Mutations in a minibinder against glutathione S-transferase GST-6.0

The target is glutathione S-transferase GST-6.0 from Alphaproteobacteria, or possibly one domain of it.

Target sequence: MAETGQPKPILYVGDGGGSMLAEIALTLAGLAYQVEPVIWGDQGLEHPGLAAANPLAQVPTLVYPDGRVLTETAAILVAVDDARPDLGLIPARGHPQRDSFWRWLMVINAAIYPTFTYGDYPQKWADQDTQGALRARTDAHRENLMRHLEAAAHAPWFLGDTMSGLDLYIWMLVQWRPRPDWYATHAPKLMAIAKQLQALPVTQAVMARNLVPGVA

Starting binder sequence: MDKELFKKVRKELAEELAKEGIPIDPDKGKAYMILREIWLNYEFERGGTPPTKEELKKAFLEIAKQ

The predicted pose of the binder on its target:
Amino acid sequence: MAETGQPKPILYVGDGGGSMLAEIALTLAGLAYQVEPVIWGDQGLEHPGLAAANPLAQVPTLVYPDGRVLTETAAILVAVDDARPDLGLIPARGHPQRDSFWRWLMVINAAIYPTFTYGDYPQKWADQDTQGALRARTDAHRENLMRHLEAAAHAPWFLGDTMSGLDLYIWMLVQWRPRPDWYATHAPKLMAIAKQLQALPVTQAVMARNLVPGVA
Amino acid sequence: MDKELFKKVRKELAEELAKEGIPIDPDKGKAYMILREIWLNYEFERGGTPPTKEELKKAFLEIAKQ
């Protein structure tokens, strides 16, 4: 159904990056948005419109028609859940899995994500002769944390019978360094979750737009 | 990182891959990020010495299969 002349929020996205979760979540919720692609470059994401809306130059960045800006993948997930709590992307208050959901969301955002922040652009954080060590140590730490997630994972979804926002994160994470071959060997439960998430029509559409092969 | 050398080598690789039926954008997106990752890994392991085009190609194709 077409909007009756209302402008759409703009979602700044970096193809293959964390903005894929926002695309999946917004689409699942039936919330209109317009994609604005941002280019990955040597210094990170480069786009004049992104820099104007978000001084940190990060994606996803969601800009509403009234000028309000919402950043952080997890914050957008919360906003989508607020609009459509019936989707169950975040377990409701009183749900027996709610504490576990938030615990693991915090591990992803506060422990795993920083390993990419420091490891992907080590020249921003370390002198030349220590950049290799920074990359290696953040990679090793991430692999340890992903094994921790693997040990905690249930089936068919991370928390059990019901899909949540954690499964969207897992689908993205297993595609990033050290990539699907490593996860197929060391995290088969996470890979199974990712394959199930990937089979959804919404995920297929987001894969096509992002030009990613997914987890094969 | 020698940014100009990296740009030259990844463009040459992209031209070679296109002739082999594997077109990539060497300057943006997923392919660029994979090429950058490989380039940095070699520099980090070799005390600053980058990969050759052939080393970059081999590693890229192994990663891109995933």
């Amino acid at each position: 159904m077409a909007e009756t002349g209302q402008p759409k929020p703009i979602l700044y996205v970096g193809d293959g990056g964390g903005s894929m979760l926002a695309e999946i979540a917004l689409t699942l919720a039936g919330l209109a948005y317009q994609v604005e692609p941002v280019i990955w470059g040597d210094q990170g994401l480069e786009h004049p419109g992104l820099a104007a809306a978000n001084p940190l130059a990060q994606v996803p960045t969601l800009v509403y028609p009234d000028g309000r800006v919402l950043t952080e993948t997890a914050a957008i997930l919360v906003a989508v859940d607020d609009a459509r709590p019936d989707l169950g992307l975040i377990p409701a208050r009183g749900h027996p899995q709610r504490d576990s959901f938030w615990r693991w969301l915090m591990v992803i955002n506060a422990a795993i994500y920083p390993t990419f922040t420091y490891g992907d652009y080590p020249q921003k954080w370390a002198d030349q002769d220590t950049q290799g060590a920074l990359r290696a140590r953040t990679d090793a730490h991430r692999e340890n944390l992903m094994r921790h997630l693997e040990a905690a994972a249930h089936a068919p979804w991370f928390l059990g019978d019901t899909m949540s926002g954690l499964d969207l994160y897992i689908w993205m994470l297993v595609q990033w360094r050290p990539r699907p071959d490593w996860y197929a060997t060391h995290a088969p439960k996470l890979m199974a979750i990712a394959k199930q998430l990937q089979a959804l029509p919404v995920t297929q559409a987001v894969m096509a737009r992002n030009l990613v092969p997914g987890v094969a | 990182m020698d940014k100009e050398l990296f740009k030259k080598v990844r463009k040459e690789l992209a031209e070679e891959l296109a002739k082999e039926g594997i077109p990539i954008d060497p300057d943006k997106g997923k392919a660029y990020m994979i090429l950058r990752e490989i380039w940095l890994n070699y520099e980090f392991e070799r005390g600053g010495t980058p990969p050759t085009k052939e080393e970059l190609k081999k590693a890229f194709l192994e990663i891109a299969k995933q």

All structures and effects described here are computed predictions rather than measurements, and real binding may differ.

(1) The first candidate combines K30→E, R36→L and Q66→E. In binder helix 2, K30 grazes target P213, while R36 hydrogen-bonds to the backbone of target D120 and rests against Y121. The terminal Q66 contacts target P180 and D181. Versus the starting design, the initial baseline, this variant is probably a far weaker binder. No reliable pose emerges. Leucine cannot supply the arginine's hydrogen bond, and E66 may repel target D181, but the effects cannot be separated.

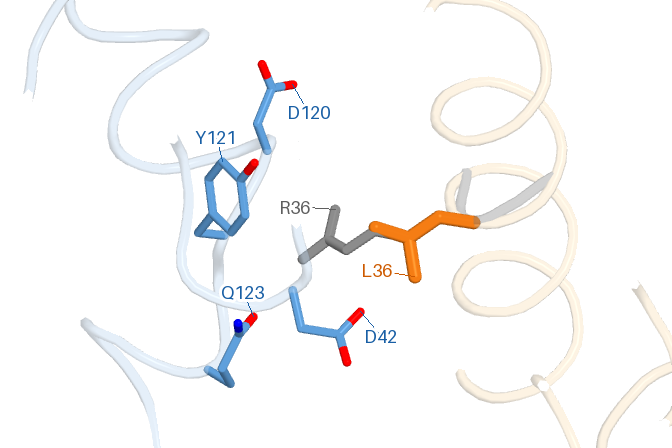
R36→L overlaid on the baseline pose near target D120 and Y121, with the old side chain gray, the new one orange and target residues blue. These views use one predicted model apiece and draw its polar contacts as dashes; a bond that most other predictions lack is treated as absent in the text.

(2) D27→N alters a loop residue with no lasting target contact, and M33→G removes a helix 2 side chain that lies against target W40. One would expect this candidate to bind much more weakly than the baseline. Its position on the target is uncertain. Glycine plausibly leaves the tryptophan uncovered and loosens the helix, although D27→N may contribute.

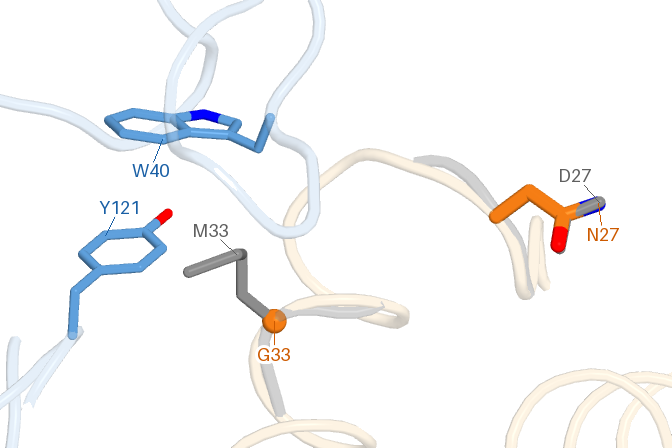
M33→G and D27→N overlaid on the baseline pose, with target W40 and Y121.

(3) G29→P changes a loop residue at the edge of target W40, and R36→K replaces the arginine that meets target D120 and Y121. When the pair is modeled, the complex is strongly destabilized, with no dependable binding mode. Lysine keeps the charge but lacks arginine's flat guanidinium group, so charge alone may not suffice here. Proline could equally distort the loop leading into helix 2.

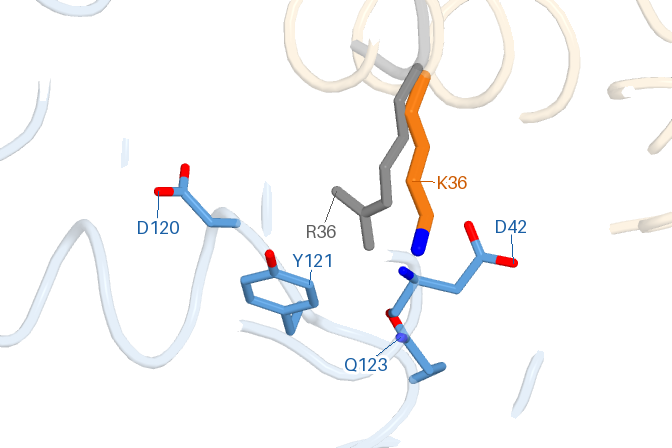
R36→K overlaid on the baseline pose near target D120 and Y121.

(4) Y32→K replaces a helix 2 tyrosine that lies against target G41 and hydrogen-bonds to D42. Put simply, the mutation is predicted to make the binder stick more tightly, and it enters the baseline. K32 forms a salt bridge with target D42, suggesting that this acidic spot prefers a positive partner to a neutral one. Elsewhere, binder K30 gains contact with target V212, and binder E37 forms a salt bridge with target R177.

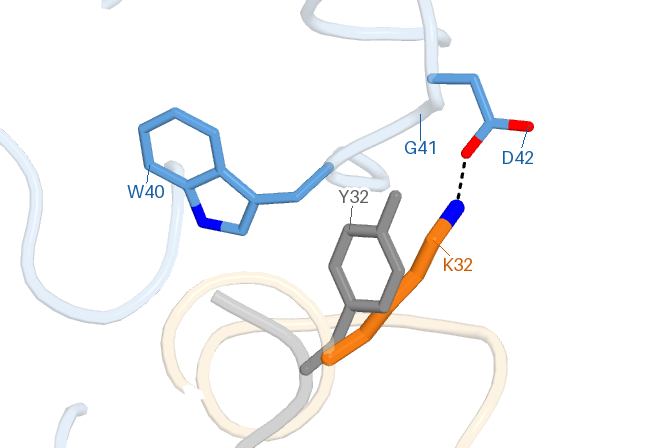
Y32→K beside target W40, G41 and D42.

(5) This candidate carries I22→L, I34→K and L40→I. Loop residue I22 contacts target V215. In helix 2, I34 lightly brushes target R179 and V212, and L40 brushes target R135. The variant is probably a far weaker binder than the baseline, and it cannot be placed with confidence. K34 may bring an unwelcome positive charge near target R179, and β-branched isoleucine suits a helix less well than leucine, but neither explanation is tested alone.

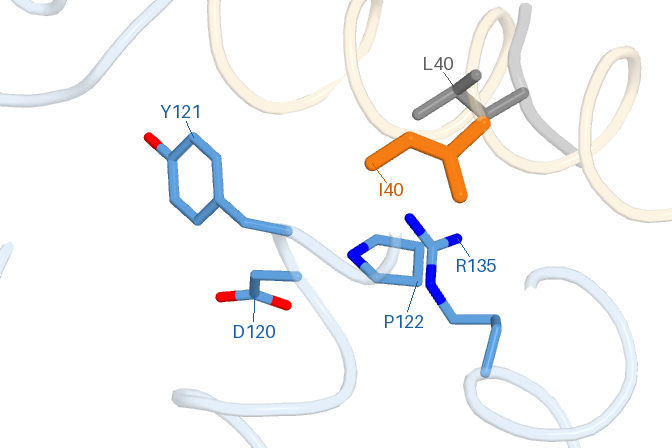
L40→I overlaid on the baseline pose near target D120, P122 and R135.

(6) K30→Y and M33→F both lie in helix 2, where K30 now contacts target G16 and V212, and M33 contacts target W40 and Y121. One would expect this variant to bind more tightly than the baseline, and both mutations are carried forward. Y30 lies against target D15 and G16 and hydrogen-bonds to R179. F33 keeps the methionine's partners and adds target D120. The rings probably fill this surface more fully, with the tyrosine hydroxyl adding a polar link, though their separate shares are unknown.

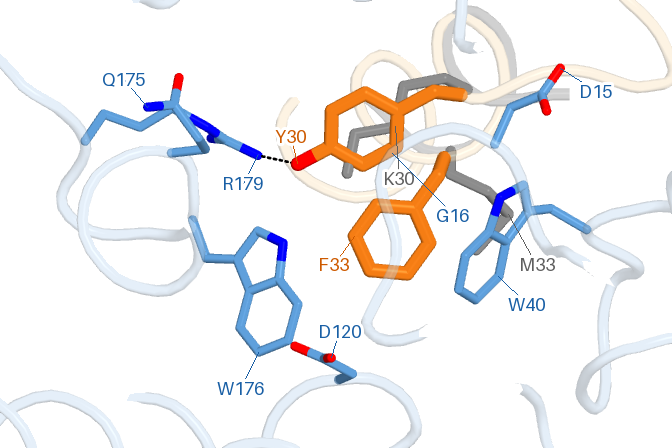
K30→Y and M33→F among target D15, G16, W40, D120 and R179.

(7) K3→F, E37→A and L40→I are introduced together. K3, in helix 1, skims target D42 and Q43, and L40 skims target D120 and R135. E37, in helix 2, forms salt bridges with target R177 and R179. In the model, the complex is severely destabilized and has no trustworthy pose. Alanine cannot pair with either arginine, which is the most evident explanation, although the other mutations may share responsibility.

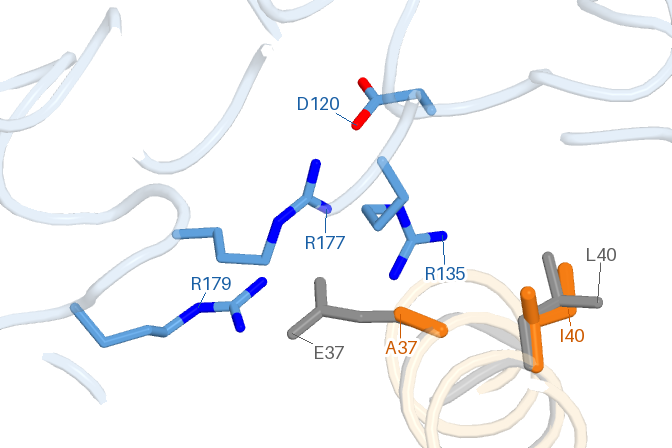
E37→A and L40→I overlaid on the baseline pose, with target R135, R177 and R179.

(8) I63→K changes a helix 3 residue that rests against target R179. This mutation is predicted to make the binder stick far less tightly than the baseline. K63 places a positive charge close to that arginine, and binder Q66 loses its packing and hydrogen bond with target D181. Binder Y30 picks up contacts with target W40 and V212, apparently without compensating. Repulsion and the loss of isoleucine's nonpolar shape are both likely causes.

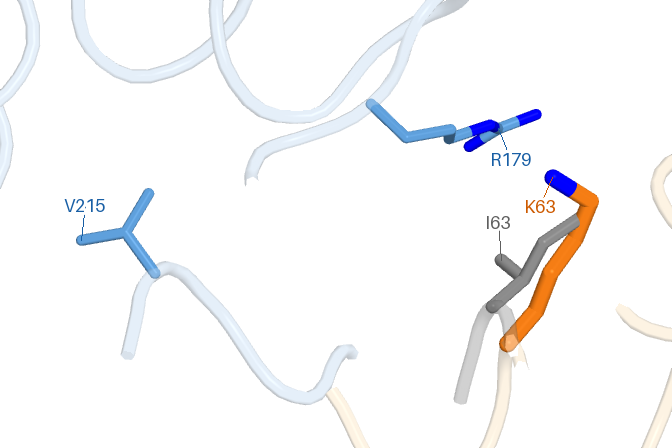
I63→K beside target R179 and V215.

(9) K65→F replaces a helix 3 lysine that only just reaches target G214. Versus the baseline, this variant is probably a much weaker binder. No credible pose is obtained, and the lysine's marginal contact does not explain so large an effect.

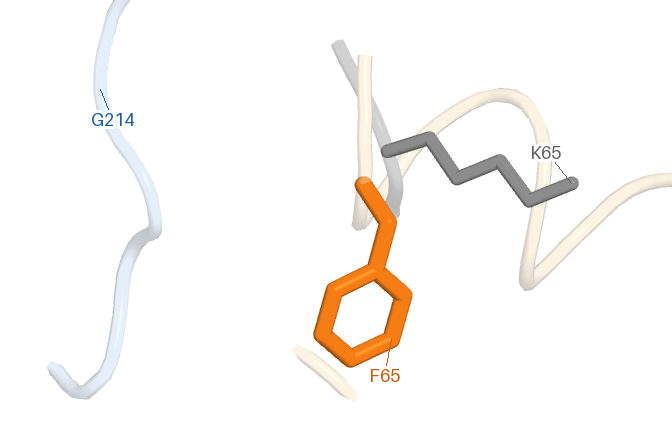
K65→F near target G214.

(10) The next mutations are E37→R, L40→N and I63→F. E37 pairs with target R177 and R179, L40 sits at the fringe of target D120 and R135, and I63 leans on target R179. One would expect far weaker binding than with the baseline. The binder's placement is unresolved. Reversing the charge at position 37 would turn attraction to the two arginines into repulsion, though the polar N40 and bulky F63 could also interfere.

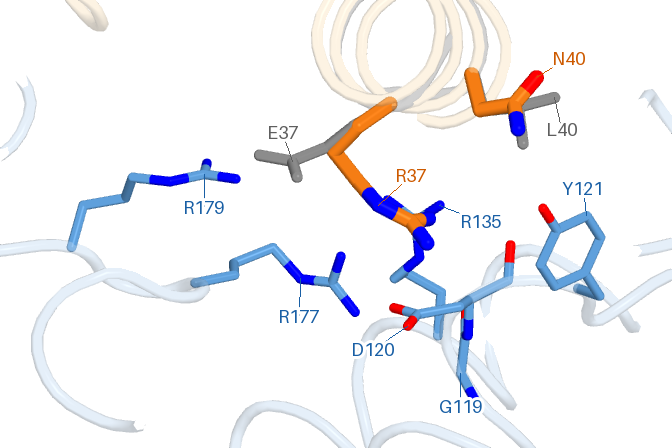
E37→R and L40→N overlaid on the baseline pose, with target D120, R135, R177 and R179.

(11) This candidate combines F44→L, R46→P and A64→M. F44, in helix 2, covers target P122, Q131, G132 and R135. Loop residue R46 has no persistent target contact, and A64, in helix 3, grazes target P213, G214 and V215. When these mutations are modeled, the complex is stabilized, and all three join the baseline. L44 retains only target Q131 and G132, P46 stays clear of the target, and M64 settles against target P213. Binder Y30 gains contact with target V212, and binder L40 and E37 engage target R135, the latter through a backbone hydrogen bond. Binder F33 loses contact with target D120. The smaller leucine may let helix 2 seat better while methionine extends the nonpolar contact, but no single mutation can be credited.

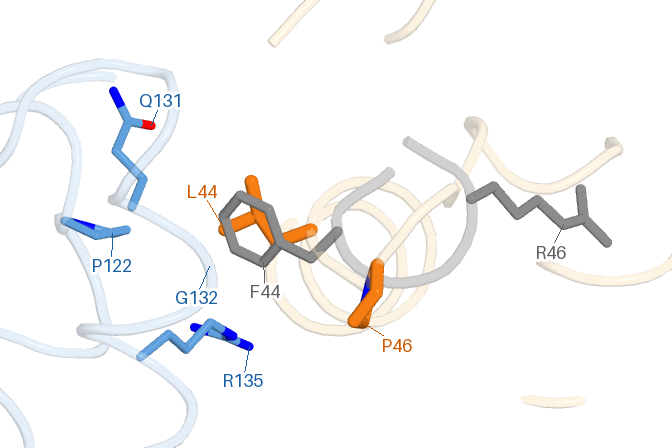
F44→L and R46→P, with target P122, Q131, G132 and R135.

(12) K28→R, Y30→R and I63→L come together. Loop residue K28 brushes target I39, Y30 contacts target D15, G16 and V212 and hydrogen-bonds to R179, and I63 rests on the same arginine. These mutations are predicted to make the binder stick much less tightly than the baseline. R28 and L63 keep their predecessors' contacts, but R30 trades the tyrosine's for target P213 and sits near the like charge of R179. Binder K32 regains a salt bridge to target D42 that had lapsed, while binder M64 loses target P213 and binder Q66 loses a backbone hydrogen bond to target A216. The contacts point to Y30→R as the likeliest cause.

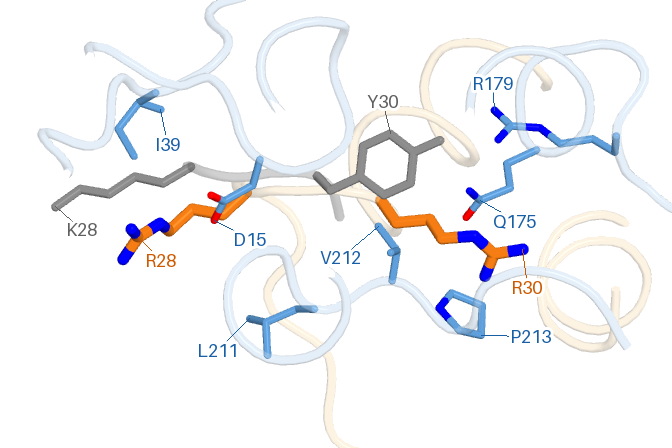
Y30→R and K28→R, with target D15, I39, R179, V212 and P213.

(13) K28→D reverses a charge at the margin of target I39. E37→I replaces the glutamate that now contacts target R135 and R177 and forms a salt bridge with R179. The variant is probably a far weaker binder than the baseline, with no well-defined pose. Isoleucine offers bulk but no countercharge, which again suggests that this site needs an acid, although D28 may also matter.

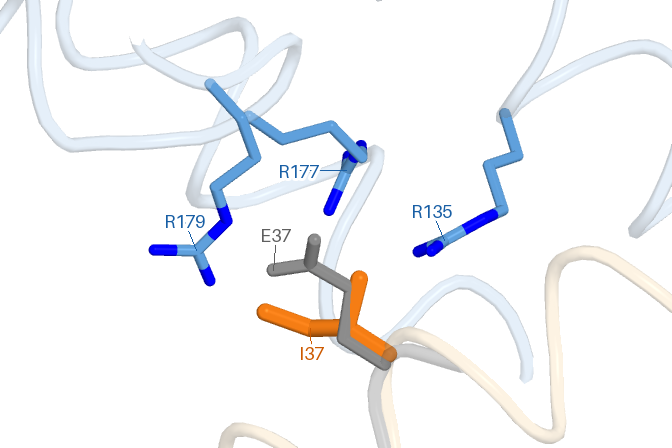
E37→I overlaid on the baseline pose beside target R135, R177 and R179.

(14) I63→M exchanges the isoleucine against target R179 for an unbranched nonpolar residue. One would expect this variant to bind more weakly than the baseline. M63 still rests on the arginine, so the contacts give no clear reason. The predicted loss is smaller than with lysine, consistent with a site that prefers an uncharged side chain and, in particular, isoleucine's compact shape.

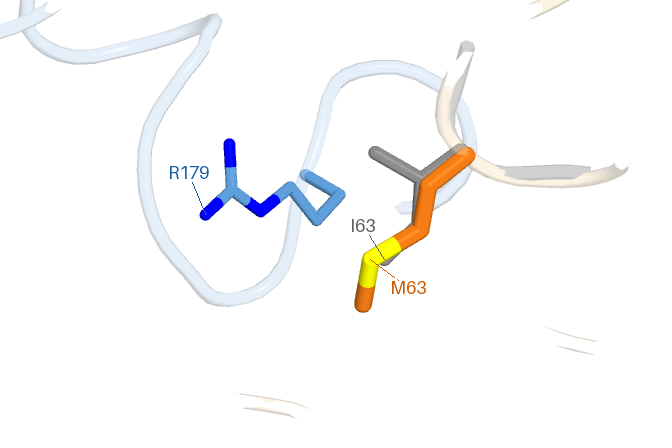
I63→M beside target R179.

(15) R36→D and E37→K reverse neighboring charges in helix 2. R36 engages target D120 and Y121, and E37 meets target R135, R177 and R179. In the model, the complex is greatly destabilized and its arrangement is uncertain. Both new charges are plausibly mismatched, with aspartate near target D120 and lysine among the target's arginines.

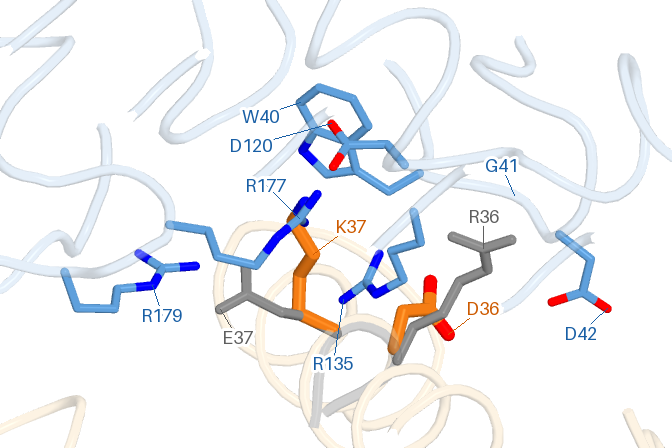
E37→K and R36→D overlaid on the baseline pose, with target D120, R135, R177 and R179.

The best design overall is candidate 11, which carries K30→Y, Y32→K, M33→F, F44→L, R46→P and A64→M. It is predicted to bind far better than the starting design, and its interface is modeled with confidence.

Final binder sequence: MDKELFKKVRKELAEELAKEGIPIDPDKGYAKFILREIWLNYELEPGGTPPTKEELKKAFLEIMKQ

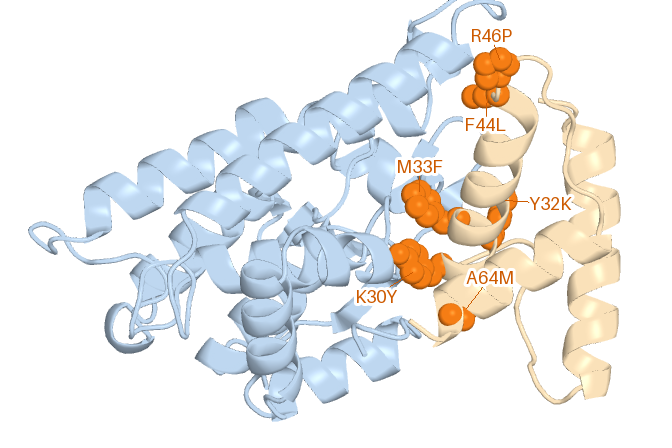
The final complex, with the target pale blue, the binder pale orange and the side chains that differ from the start as orange spheres.

The predictions favor a binder whose helix 2 carries most of the interface. Arginine at position 36 meets target D120 and Y121, and glutamate at 37 faces target R177 and R179. Every candidate altering either is predicted to bind far more weakly, though each carries other mutations too. Aromatic side chains suit position 30, where tyrosine lies on target D15, G16 and V212 and hydrogen-bonds to R179, and position 33, against target W40. Lysine is preferred to tyrosine at 32, near target D42, although in the final model it hydrogen-bonds to the backbone of target W40 instead. Leucines at 40 and 44 and asparagine at 41 complete the contact with target Q131, G132 and R135.

Toward the binder's C-terminus, the predictions favor isoleucine at 63 against target R179, methionine at 64 against target P213, and glutamine at 66 beside target P180 and D181. They argue against methionine at 63, phenylalanine at 65, glycine facing target W40 and, most consistently, any new positive charge near target R179.